The target was a YlxR domain-containing protein from unclassified Armatimonadota, possibly just one domain of it, and the binder was a nanobody.

Target sequence: MSEPVRRCVVCKTRRPQRELLRLRSHPQGKTLVWGHRGVGRSAYACPETCQAAMMEPARLARALKRPISPDEIPLTI

Starting nanobody: QVQLQESGGGLVQAGGSLRLSCAASGSTFILALMGWYRQAPGKQREFVAISVVDYTFYAGSVKGRFTISRDNAKNTVYLQMNSLEPEDTAVYYCNVLHRPKFYWGQGTQVTVSA

The two are predicted to dock like this:
């Protein structure tokens, strides 16, 4: 069974979902989480060259269809 | 703020193995995205691998041969490089993505002889 294909929010390249970074918006809150598991609208990006550009709050806001604060982006554990 | 120190490079024959380490210091926080890039003479720096919290991505040219791992207690990322080929010769750089930018180490030389 093939994995879903998604579009990188930076370069627009279409790739299998497991090959892309996934930043998921929790459906009930203002929490962003890295990972391929879970439900919620997501932004996807190529890990090779698009990681930094995907972190731009305006780009994430468009992809996730809500305002995104820089503080929501989970750069630390 | 964040300081990165790579180690583990050296000279190895084709087919051999090396393990690179990169220790992050200057902060007590654990970084979510830690990775490895490399640059061969006359080439642009290229992606090798990244660890994102609990999962990983690899460049196609190293997949199956290289393994990235991390030790969060030591704030350290590793790159295990097996089945090395002369084309893997490069300076290997550790990096982290943290606002506002990428932070880079000074690099460690890996040389693979035929």
């Amino acid at each position: 069974m093939s994995e879903p294909v998604r579009r990188c929010v930076v370069c627009k390249t279409r790739r299998p979902q497991r090959e892309l970074l996934r930043l998921r918006s929790h459906p009930q809150g203002k929490t962003l989480v890295w990972g391929h598991r879970g439900v919620g609208r997501s932004a996807y990006a190529c890990p090779e060259t698009c990681q930094a550009a995907m972190m731009e709050p305006a780009r994430l806001a468009r992809a996730l269809k809500r305002p995104i604060s820089p503080d929501e982006i989970p750069l630390t554990i | 703020q964040v300081q990165l120190q790579e180690s583990g490079g050296g000279l190895v024959q084709a087919g051999g193995s090396l393990r690179l380490s990169c220790a992050a210091s200057g902060s007590t926080f654990i970084l979510a995205l830690m990775g490895w890039y490399r640059q061969a003479p006359g080439k642009q720096r290229e992606f090798v691998a990244i660890s994102v919290v609990d999962y990983t991505f690899y460049a196609g040219s190293v997949k199956g041969r290289f393994t990235i791992s991390r030790d969060n207690a030591k704030n350290t990322v590793y790159l295990q490089m097996n089945s090395l080929e002369p084309e893997d010769t490069a300076v290997y750089y550790c990096n982290v993505l943290h606002r506002p930018k990428f932070y880079w180490g000074q690099g460690t030389q890996v040389t693979v002889s035929a």

The site took in the target's helical residues R18, E19, Q51, A52, M55, P70 and D71, strand residues L21 and W34, and loop residues L20, G35, H36, P47, E48 and P74 to I77. Numbering ran sequentially along each chain, without an antibody scheme. All structures and binding effects described here were predicted by computation, not measured. Each round made swaps in the template, the best nanobody so far, and was compared with it.

Round 1 made F102->E in CDR3, and computed binding went up. The phenylalanine had rested against the target's Q51 and A52, while glutamate kept only A52. Elsewhere, binder R99 gained a hydrogen bond to the target's P70 backbone, and binder Y55 lost one to the target's G35 backbone. The ring was evidently dispensable, though the contacts did not clearly explain the gain. E102 entered the template.

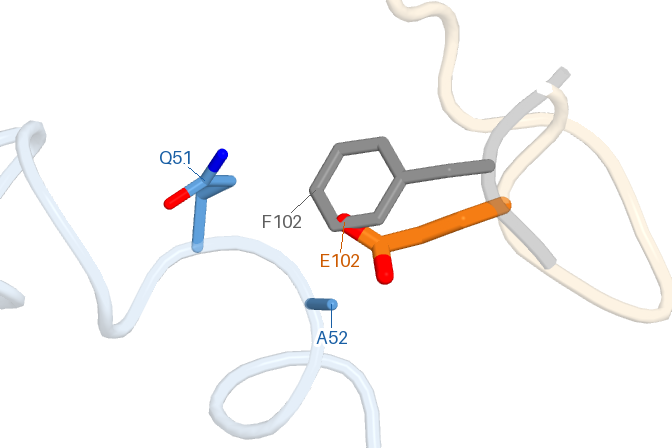
F102->E beside target Q51 and A52, with the old side chain gray, the new one orange and target residues blue. Only one of the repeated predictions is pictured each time, with dashes for its possible hydrogen bonds; the text goes by what most predictions agree on, which may be fewer bonds.

Round 2, F29->R + L31->I + Y55->N, was superior by the score. In CDR1, arginine kept the phenylalanine's contact with target T76 and added a hydrogen bond to it, while position 31 stayed peripheral. In CDR2, the smaller asparagine only grazed target G35 and H36, where tyrosine had lain. The new hydrogen bond may have helped, but no swap was tested alone. All three were carried forward.

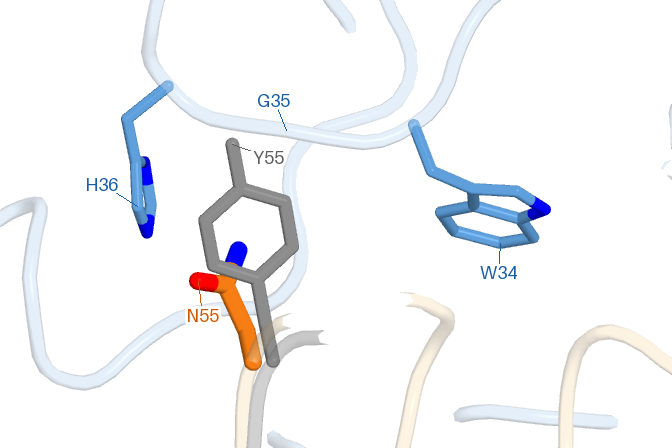
Y55->N with target W34, G35 and H36.

In round 3, V52->P in CDR2 was computed to be unfavorable. Valine had touched target L21 and W34, and proline reached only L21. Losing the tryptophan contact was a plausible cause, as was proline's restriction of the backbone. V52 stayed.

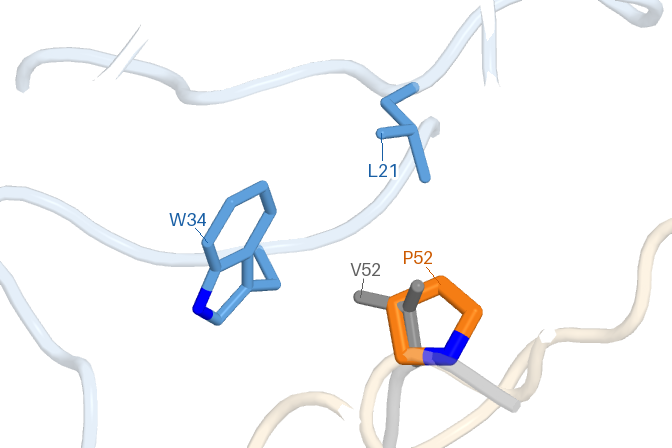
V52->P with target L21 and W34.

Round 4 tried R29->T + V52->R + V53->Y, and computed binding fell sharply. No reliable complex was predicted. In the template, R29 hydrogen-bonded to target T76, and both valines met target W34. Larger, more polar side chains may have fitted poorly around that ring. The swaps were dropped.

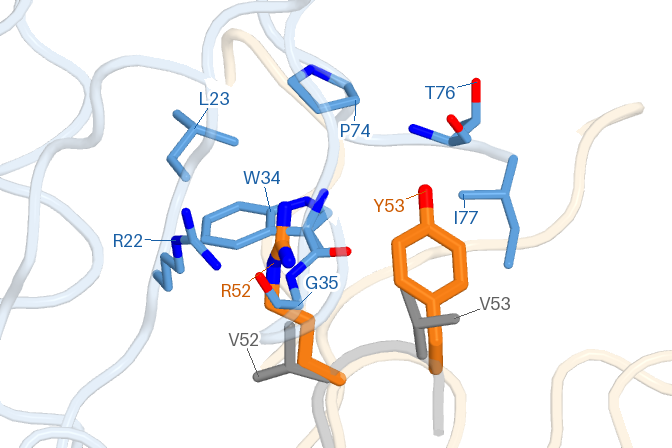
V52->R + V53->Y laid onto the template's pose, with target residues including W34 and I77.

A32->P + L33->R + R99->M, in round 5, was far inferior by the score, leaving the binding mode unresolved. Binder A32 had shared a backbone hydrogen bond with target L75, L33 had leaned on target W34, and R99 had formed a salt bridge with target D71. Proline lacks the amide hydrogen often needed for backbone pairing, and arginine brought charge to a hydrophobic contact, so either could have hurt. The template stood.

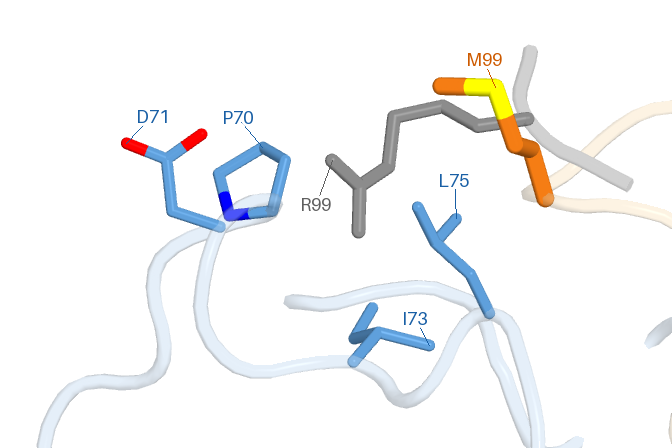
R99->M with target P70, D71, I73 and L75.

Round 6 combined I30->Y + L97->G + R99->M and was computed to be strongly unfavorable. Tyrosine kept the backbone hydrogen bond to target I77 but lost isoleucine's packing there. Glycine gave up most of leucine's contact with target Q51 and A52, and methionine traded the D71 salt bridge for contact with target L75. Binder R29 and A32 also lost their hydrogen bonds, suggesting that CDR1 had loosened from the target's tail. Nothing was kept.

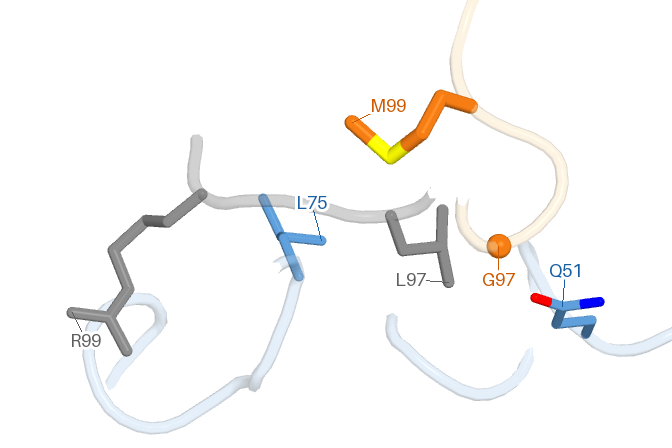
R99->M + L97->G near target Q51 and L75, with the old binder laid onto the new pose.

With I30->V + L33->P + R99->V in round 7, computed binding dropped steeply. The pose shifted, and V30 had no stable hold on the target in place of the I77 contact. Proline still touched target W34, and V99 met target M55 instead of D71. Binder R29 and A32 again lost their hydrogen bonds, perhaps because proline distorted the adjoining backbone. The variant was discarded.

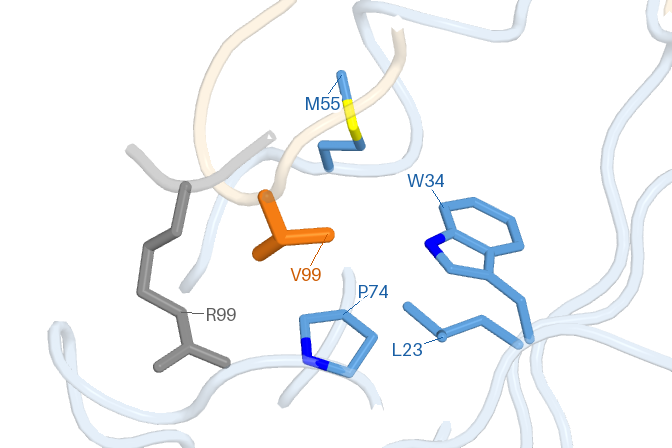
R99->V near target L23, W34, M55 and P74, with the old binder laid onto the new pose.

Round 8, L33->E + V52->Y + L97->F, came out far inferior by the score. The nanobody could not be placed with confidence. Both L33 and V52 had contacted target W34, which would now face a charge and a bulky ring, while phenylalanine enlarged the residue beside target Q51 and A52. The causes could not be separated, and the template remained.

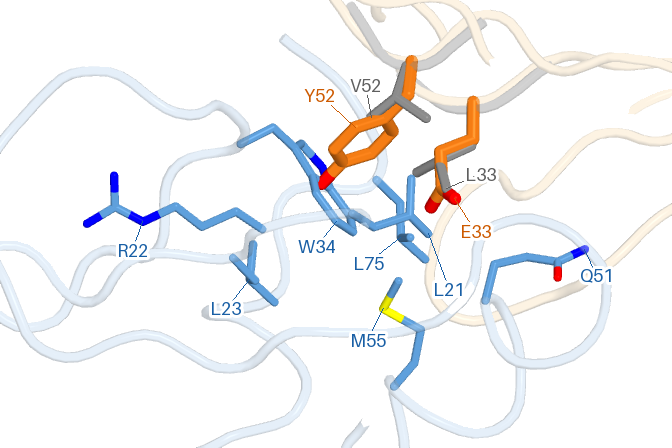
V52->Y + L33->E laid onto the template's pose, with target residues including L21 and W34.

In round 9, L33->K + F57->I + E102->Q was computed to be highly unfavorable, and it yielded no dependable structure. Binder F57 in CDR2 had spanned target E19, L20, L21 and P47, whereas E102 only skimmed the surface. Losing that ring or putting lysine beside target W34 seemed the likelier causes. None of the swaps was retained.

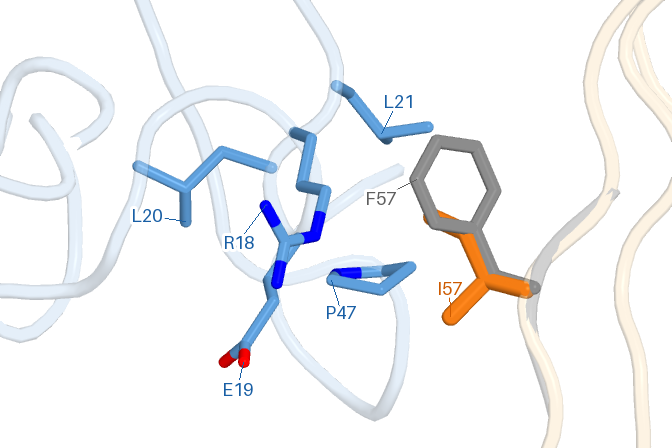
F57->I laid onto the template's pose, with target R18 to L21 and P47.

Round 10 tested I30->V alone, and computed binding was essentially unchanged. Valine preserved both the backbone hydrogen bond and the packing with target I77. This suggested that round 7 had suffered from its other swaps or from the combination. I30 stayed in the template.

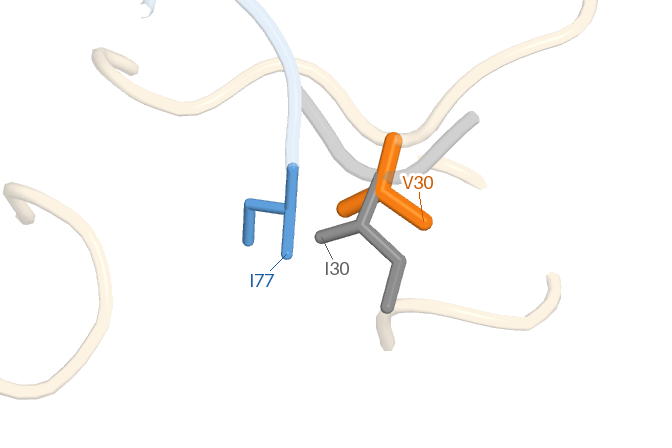
I30->V with target I77.

V52->I + N55->P + L97->F was inferior by the score in round 11. Isoleucine kept target W34 but lost L21, proline settled against target H36, and phenylalanine added target M55 to the Q51 and A52 contacts. Meanwhile binder V53 left W34, and framework Y37 lost a hydrogen bond to the target's E48 backbone. The added bulk may have displaced neighbors, and the swaps were set aside.

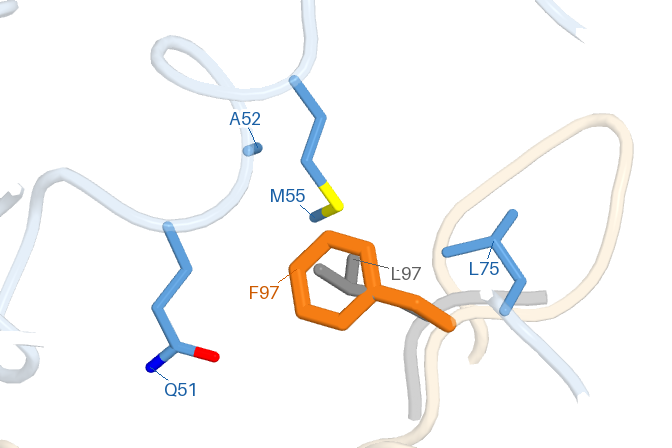
L97->F with target Q51, A52, M55 and L75.

For round 12, L33->D + F57->L + R99->M sent computed binding far down. No credible arrangement emerged. The swaps placed an acid by target W34, removed the ring over target E19 to L21 and P47, and took away target D71's salt-bridge partner. Every charged replacement of L33 had now fared badly, though always alongside other swaps. The template was unchanged.

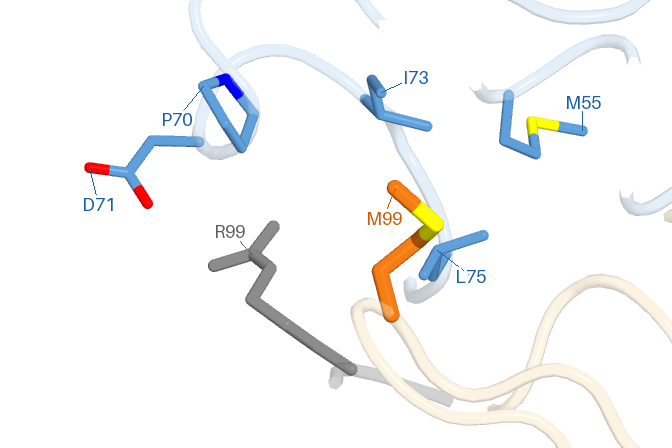
R99->M laid onto the template's pose, with target residues including P70 and D71.

Round 13, I50->V + V53->L + L97->K, was computed to be favorable. In CDR2, V50 made firmer contact with target Q51 than isoleucine had, and L53 maintained contact with target W34 and I77. In CDR3, lysine hydrogen-bonded to Q51 and lay along target A52 and M55. A long aliphatic chain with a polar tip plausibly suited this mixed surface, although credit could not be divided. Binder V52 lost target L21, and binder Y37 lost its bond to target E48. This variant became the template.

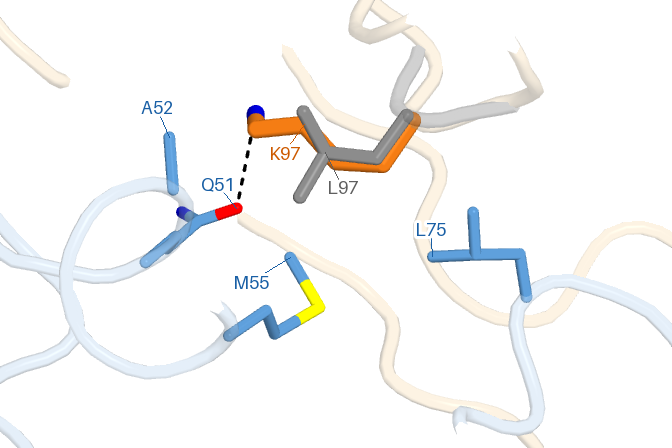
L97->K with target Q51, A52, M55 and L75.

In round 14, R99->Q was about level by the score. Arginine had bonded to the target's P70 backbone and paired with D71, whereas glutamine merely brushed target L75. Those polar contacts apparently added little net benefit, perhaps because water competed for them. R99 was retained.

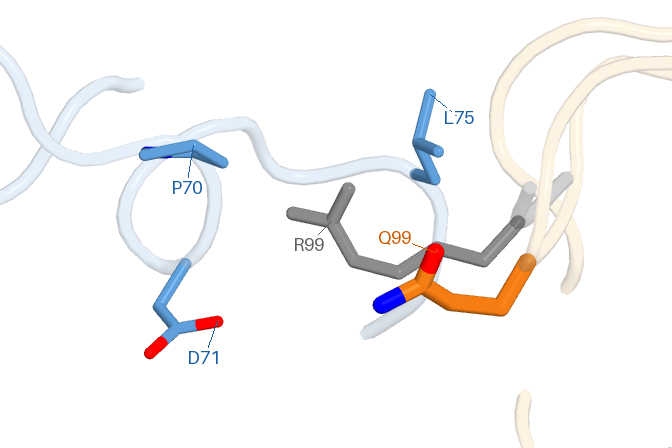
R99->Q with target P70, D71 and L75.

Round 15 made F57->L, and computed binding went down sharply. This swap alone left no trustworthy complex. Leucine was still hydrophobic, but probably could not cover target E19, L20, L21 and P47 as the broad, flat ring had. The same loss may have sufficed to undo rounds 9 and 12. F57 stayed.

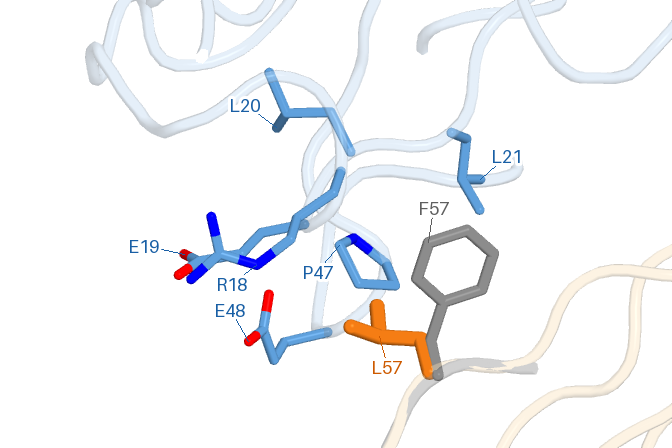
F57->L laid onto the template's pose, with target R18 to L21, P47 and E48.

Round 16, N55->S + F57->L + R99->F, was computed to be very unfavorable, again with the complex undetermined. N55 had made only slight contact with target G35 and H36, and R99's bonds to target P70 and D71 had appeared dispensable. Loss of the F57 ring was enough to account for the result. The swaps were not adopted.

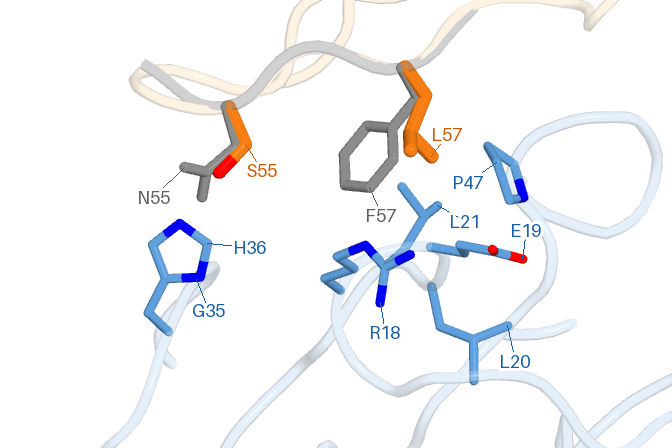
F57->L + N55->S laid onto the template's pose, with target R18 to L21, G35, H36 and P47.

The best design was the template from round 13, carrying F29->R + L31->I + I50->V + V53->L + Y55->N + L97->K + F102->E. It was far superior to the start by the score, and its interface was predicted with confidence.

Final nanobody: QVQLQESGGGLVQAGGSLRLSCAASGSTRIIALMGWYRQAPGKQREFVAVSVLDNTFYAGSVKGRFTISRDNAKNTVYLQMNSLEPEDTAVYYCNVKHRPKEYWGQGTQVTVSA

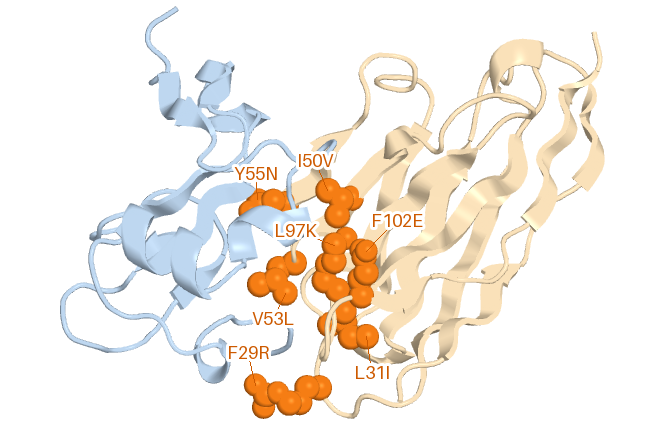
The final complex, with the target pale blue, the binder pale orange and side chains that differ from the start as orange spheres.

For this target, the predictions most clearly favored keeping the binder's F57 ring over target E19 to L21 and P47, with framework F47 nearby on target P47 and E48. They favored aliphatic side chains at binder 33, 52 and 53 around target W34. They also favored a CDR1 backbone paired through positions 30 and 32 with target I77 and L75, with isoleucine or valine at 30. Long side chains with hydrogen-bonding tips, R29 for target T76 and K97 for target Q51, belonged to improved designs, and binder Y37 also bonded to Q51. Binder 99 tolerated glutamine, and 55 and 102 needed no ring. The predictions argued against leucine at 57 and proline at 52. On evidence from combined swaps only, they also disfavored charge at 33, proline at 32 or 33, bulky residues at 52 and glycine at 97.